# Designing a minibinder for a helix-turn-helix regulator

Our target is a helix-turn-helix transcriptional regulator from Bacillales.

Here is its sequence: MNEMSEKIRIALIKKGMTLTQLAEKMGVSQPNLSKKLKRNNFNEEELRRIAKLLDMKYEAYFVMGDGTKI

And here is our starting minibinder: SEEEEEEGAEEFIRFTVRYLAKRLEKNPGAEKEVLILVSKYAKGLPTKKLIRKFVKALAKVGLLAKIVRRAKREGKLKEAPEFFEAAAKLLQ

Predicted starting complex, target first:
């Protein structure tokens, strides 16, 4: 299971939102969204957009050996 | 296609019911949250066929009766009337 796609599915569940509802908000077909979830085929721009549509924050970092986030 | 849409929706339904079942197994106190999420999710399903599939999936994981009982107790059957009608039919 791809980690990010699973997080998106869980976010949908926590918001009580169906795949169809998210697809409509994104302006894509539900089969297209379903395939992207299966393949974890989301770039960072798409992830930020999904987060905005779900009223959530998307954050990403590299964490160095000393714990510094960049 | 309609077949691809149904397949994708069914896969997500199965994922959703498994997630909710695990959540309640680990946190029995989450029953009210699960009722709210199930009601919202059911209202968002685009067809009666998918609502029936969701009802059956919840029954298979042993959650359906618990959800219906909670909704009756809290007076929330009207939040997702088609879902609860289908659920009542299956449980009789």
């Amino acid at each position: 299971m791809n980690e990010m796609s699973e997080k998106i599915r869980i976010a949908l569940i926590k918001k009580g939102m169906t795949l169809t509802q998210l697809a409509e908000k994104m302006g894509v077909s539900q089969p297209n969204l379903s395939k992207k979830l299966k393949r974890n085929n989301f770039n960072e721009e798409e992830l930020r957009r999904i987060a905005k549509l779900l009223d959530m924050k998307y954050e990403a970092y590299f964490v160095m050996g000393d714990g510094t986030k960049i | 296609s309609e077949e691809e849409e149904e397949e994708g929706a069914e896969e997500f339904i199965r994922f959703t019911v498994r997630y909710l079942a695990k959540r309640l197994e680990k946190n029995p106190g989450a029953e009210k949250e699960v009722l709210i999420l199930v009601s919202k999710y059911a209202k968002g399903l685009p067809t009666k066929k998918l609502i029936r599939k969701f009802v059956k999936a919840l029954a298979k994981v042993g959650l359906l009766a618990k959800i219906v009982r909670r909704a009756k107790r809290e007076g929330k059957l009207k939040e997702a009337p088609e879902f609860f009608e289908a659920a009542a039919k299956l449980l009789q």

Every structure and binding effect we discuss is predicted by computer, with nothing measured at the bench.

## The second helix and the target's loop

We begin with the swap Y41Q, in the binder's second helix, where the tyrosine rests against the target's loop residues M17 and T18. For the Y41Q variant, the predicted affinity improves.

The glutamine hydrogen-bonds to the target's backbone at L12 and M17, and binder L37 reaches target I13, although binder K40 and L45 each lose a contact. The gain may reflect this resettling as much as the new bonds. This becomes the template, the best design so far, on which we build.

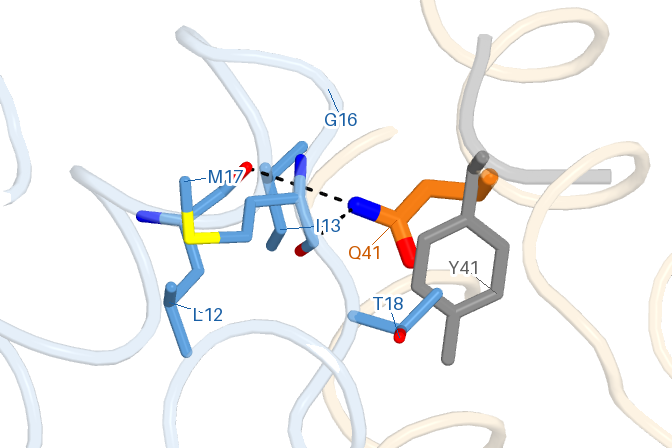
Y41Q beside target L12, I13, M17 and T18, with the old side chain gray, the new one orange and target residues blue. These views use one predicted model apiece and draw its polar contacts as dashes; the description keeps to bonds found in a majority of the models.

Next door, K40T replaces a lysine lying against target G16. For this variant, binding probably persists unchanged in the model. Threonine touches G16 too, so the contact seems to need neither length nor charge. We keep the template.

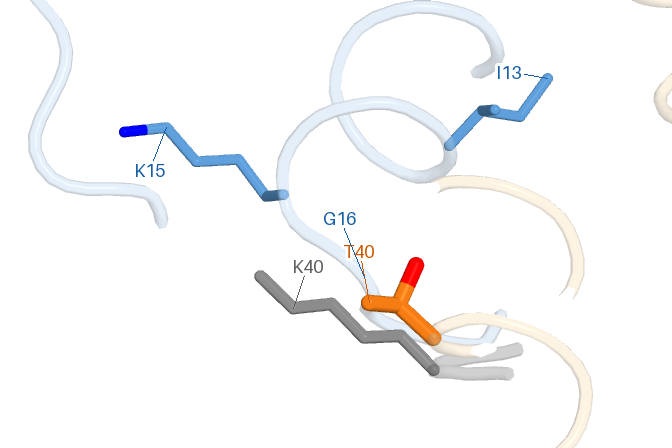
K40T with target I13, K15 and G16.

## Along both helices

Now consider E11R/Q41A. Binder E11, in the first helix, forms a salt bridge with target K38, while Q41 holds the target's backbone. If we apply this pair, binding is predicted to go down sharply.

The binder can no longer be placed reliably. Arginine may repel K38, and alanine cannot make glutamine's side-chain bonds, but we cannot divide the blame. We drop both swaps.

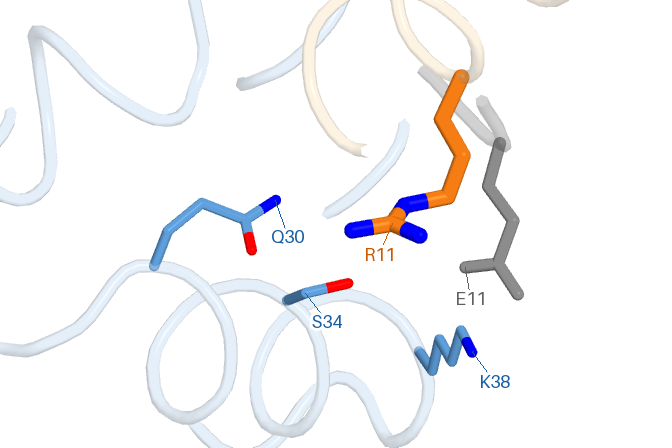
E11R with target Q30, S34 and K38.

E5A sits near the binder's N-terminus, where the glutamate touches target P31 and shares a backbone hydrogen bond with target Q30. For this variant, the computed affinity declines.

Alanine meets the target's P31 and K35, but the Q30 bond disappears, as does the bridge from binder E11 to target K38. This end of the helix apparently shifts, and we keep E5.

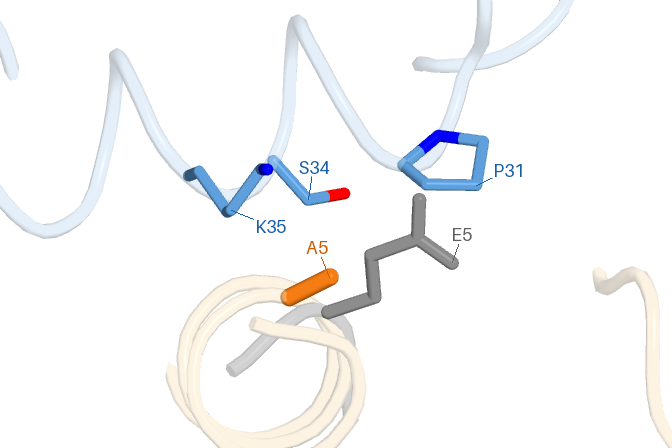
E5A with target P31, S34 and K35, the old binder laid onto the new pose.

With Q41F, we put a ring in place of the amide that bonds to target L12 and M17. Modelled binding probably stays as it is.

Phenylalanine lies against the target's M17 and T18, and binder F12, G44 and L45 all pick up T18. These contacts may offset the lost bonds, though they don't explain why tyrosine fares less well. Q41 stays.

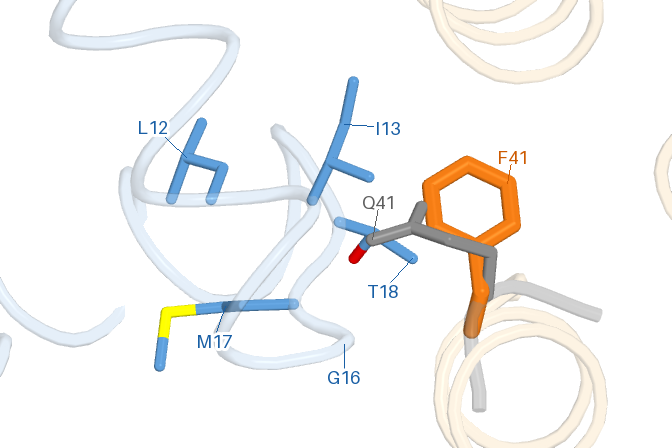
Q41F with target L12, I13, G16, M17 and T18.

E5D/E11A changes both the glutamate beside target Q30 and P31 and the one paired with target K38. If we make these swaps, binding is expected to go down.

Aspartate preserves the contacts at position 5, whereas alanine has no lasting partner. The missing salt bridge is the likelier cause, although this round doesn't isolate it. Neither swap is kept.

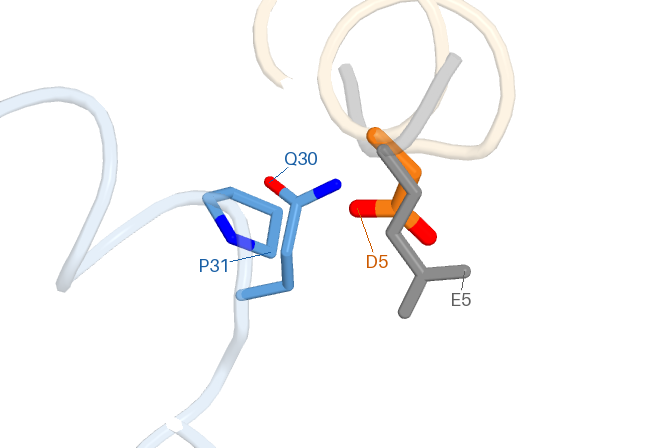
E5D with target Q30 and P31.

K40R returns us to the lysine facing target G16. For this variant, the predicted affinity holds steady. Arginine makes the same contact as lysine and threonine, suggesting a tolerant position. The template is unchanged.

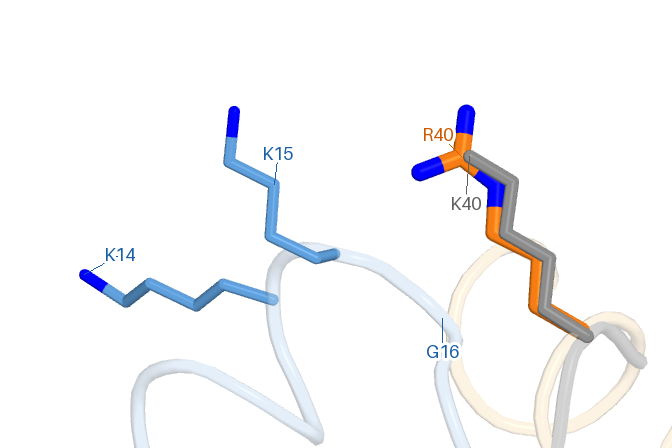
K40R with target K14, K15 and G16.

## The face of the first helix

F15I replaces a ring nestled among the target's E6, R9, I10 and I13. For this variant, modelled binding probably deteriorates a great deal.

No dependable bound structure emerges. Isoleucine is still hydrophobic, but its shorter, branched shape presumably cannot cover this stretch of target helix as a broad ring does. We keep F15.

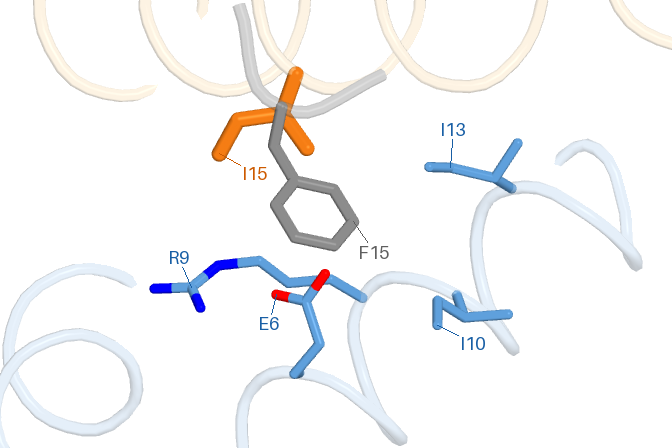
F15I with target E6, R9, I10 and I13.

One turn away, F12H changes a ring that touches the target's R9, L12 and I13. If we apply F12H, binding is predicted to go up.

Histidine stays against target R9 and L12 and adds a hydrogen bond to R9. A ring with polar atoms seems to suit this partly polar surface, even though binder R23 now approaches the like charge of target K14. H12 joins the template.

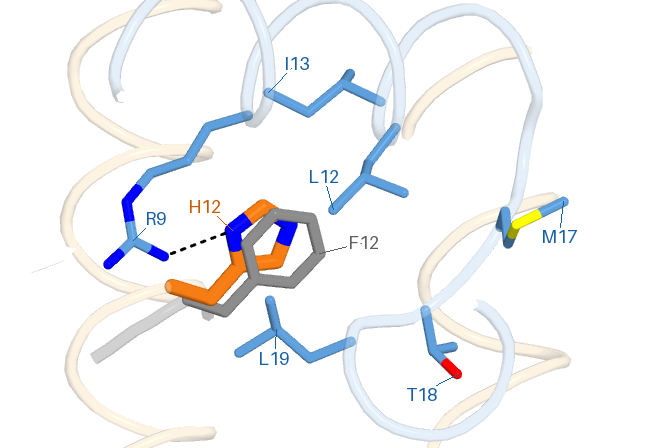
F12H with target R9, L12, I13 and M17 through L19.

Next comes E7R/A9E. Binder E7 has no steady partner, and A9 only grazes target Q30. For this variant, the computed affinity improves.

R7 still makes no steady contact. E9, however, lies along the target's T18 and L19, hydrogen-bonding to the backbone of L19 and T20 and to the T20 side chain. Binder H12 also gains target M17 and T18, while a few contacts elsewhere lapse. Carboxylates suit the exposed backbone amides at the start of a helix, so E9 plausibly contributes, but the swaps arrive together. We carry both forward.

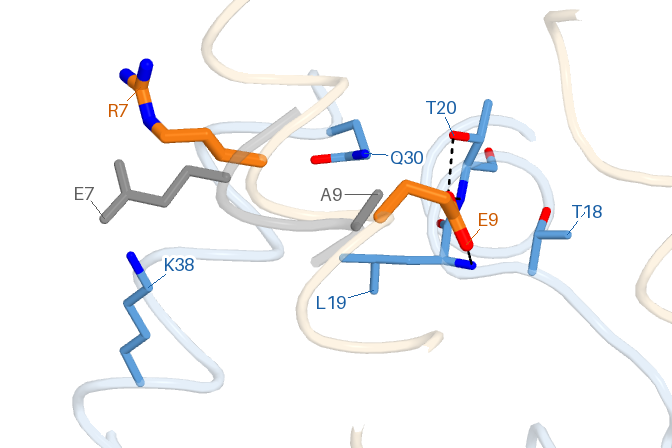
E7R/A9E with target T18, L19, T20, Q30 and K38.

## Around the edges of the interface

E11D/Q41S shortens two residues: E11, paired with target K38, and Q41, whose backbone now bonds to that of target G16. For this variant, binding probably deteriorates in the model.

Aspartate keeps the salt bridge, but serine merely brushes target I13, and binder E9 and H12 lose their hold on the target's loop. Either shortening could be responsible, and we keep neither.

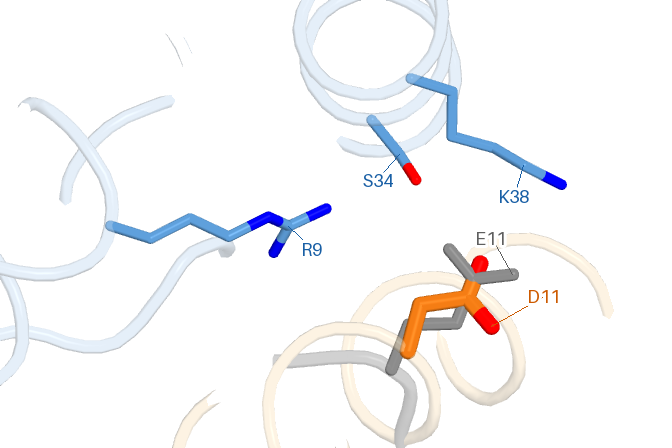
E11D with target R9, S34 and K38.

E25K reverses a charge late in the first helix, at a residue with no lasting target contact. If we apply it, binding is expected to stay flat. Lysine finds no partner either, presumably being too distant to matter. The template stands.

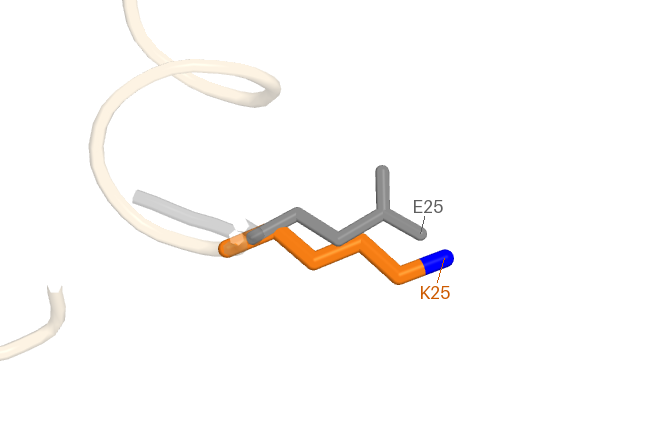
E25K, with no target residue near enough to draw.

In the second helix, L37F enlarges a leucine that leans on target K14. For this variant, the predicted affinity declines.

The ring touches both I13 and K14 on the target, and binder Q41 regains its earlier bonds, yet binder H12 loses target M17, T18 and L19. Extra bulk here may unseat the neighboring helix. We keep L37.

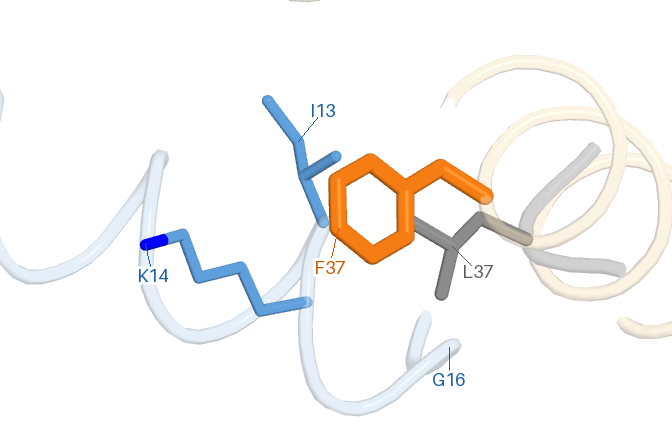
L37F with target I13, K14 and G16.

E11M exchanges the glutamate paired with target K38 for a neutral side chain of similar length. Modelled binding probably deteriorates.

Methionine still touches K38 but cannot form a salt bridge, and binder H12 slips from target M17 and T18. This single swap suggests that the charge itself matters, and E11 stays.

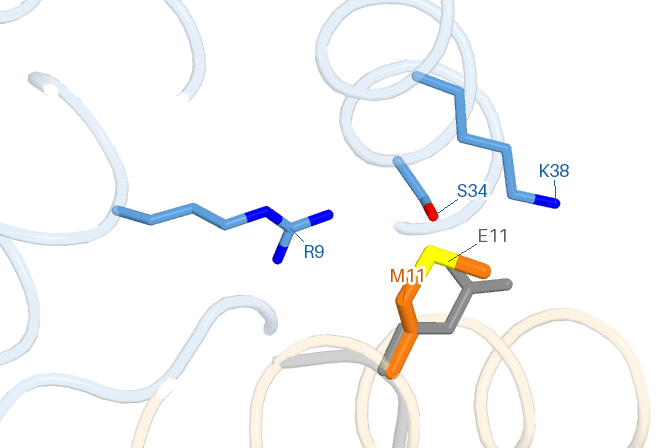
E11M with target R9, S34 and K38.

## Where the target's loop meets its next helix

E9G removes the side chain that reaches the target's T18, L19 and T20. If we apply E9G, binding is predicted to go down steeply.

Glycine only skims target Q30, and binder H12 loses the loop. The missing bonds and packing are the likely cause, perhaps compounded by glycine's tendency to loosen a helix. We discard the swap.

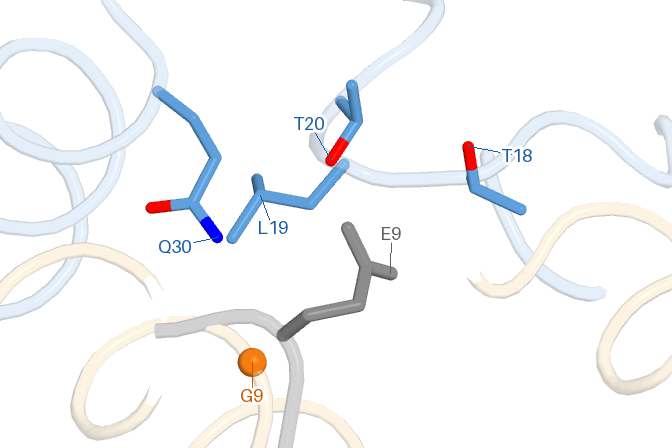
E9G with target T18, L19, T20 and Q30.

E9Y puts a large ring in place of that same glutamate beside target T18 through T20. For this variant, the computed affinity holds steady.

Tyrosine lies against the target's L19 and Q30 and bonds to both the backbone and side chain of T20. Reach and hydrogen bonding therefore seem more important here than negative charge. The template retains E9.

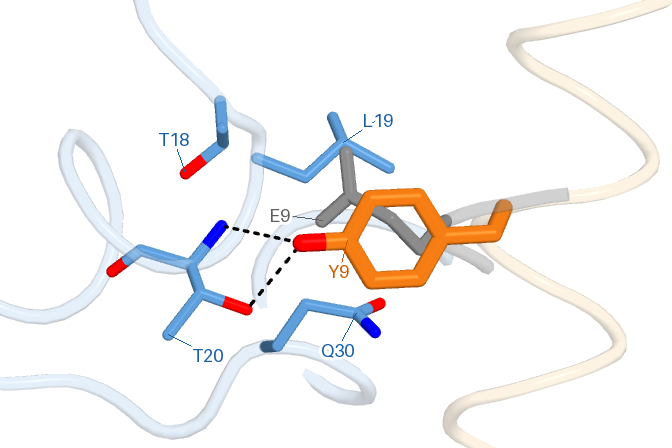
E9Y with target T18, L19, T20 and Q30.

E9D keeps the charge of the glutamate bonded to target L19 and T20, but trims one carbon. For this variant, modelled binding probably deteriorates severely.

Aspartate still bonds to T20, but the backbone bonds and packing vanish, and binder H12 loses contacts too. It appears simply too short, and we stay with glutamate.

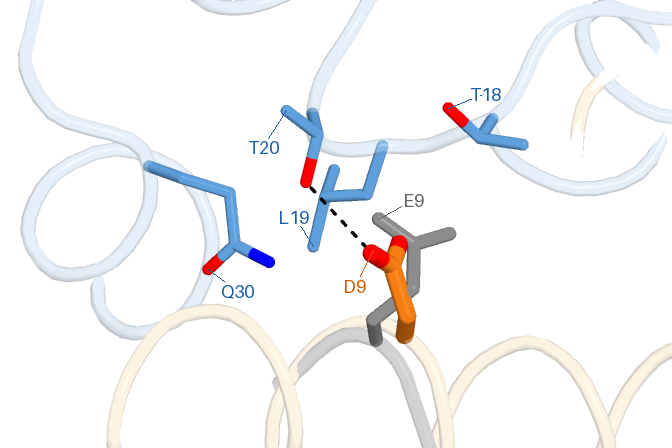
E9D with target T18, L19, T20 and Q30.

H12T replaces the histidine that bonds to target R9 and the M17 backbone while touching target L12, T18 and L19. If we apply H12T, binding is expected to go far down.

Only the R9 hydrogen bond survives at this position. A small polar side chain apparently cannot span the surface that the ring covers. We keep H12.

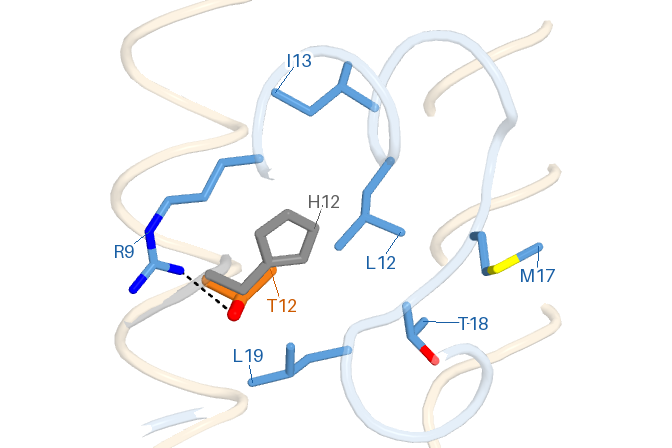
H12T with target R9, L12, I13 and M17 through L19.

## The whole interface

Our best design is the template from round ten, carrying E7R/A9E/F12H/Y41Q. It is predicted to bind far better than the starting design, and its interface is modelled with confidence.

Here is its sequence: SEEEEERGEEEHIRFTVRYLAKRLEKNPGAEKEVLILVSKQAKGLPTKKLIRKFVKALAKVGLLAKIVRRAKREGKLKEAPEFFEAAAKLLQ

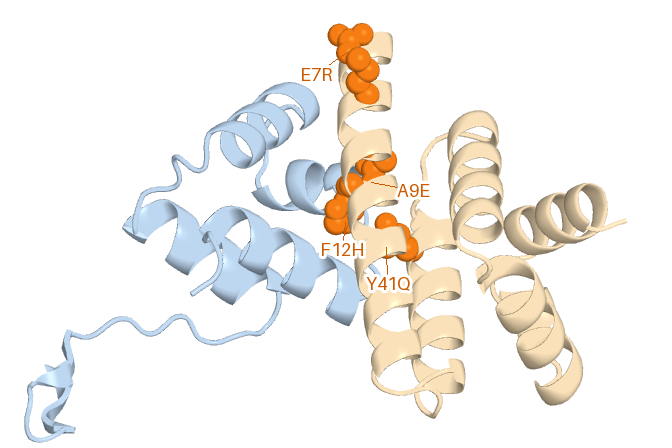
The final complex, with the target pale blue, the binder pale orange and side chains that differ from the start as orange spheres.

So what does this target want? The predictions favor a first helix that covers the target's I10 and I13 with binder F15 and Y19, supported by T16 and L20. They favor a polar ring at binder position 12, spanning target R9 and the loop, and a long hydrogen-bonding side chain at position 9, glutamate or tyrosine, reaching target L19 and T20. Glutamate is preferred at binder position 11, opposite target K38, and at position 5, beside target Q30 and P31.

The binder's second helix allows more choice: glutamine or phenylalanine at 41, and lysine, arginine or threonine at 40. The predictions argue against extra bulk at 37, alanine at 5, or losing the negative charge at 11. Above all, they argue against shortening the side chain at 9 or giving up the rings at 12 and 15.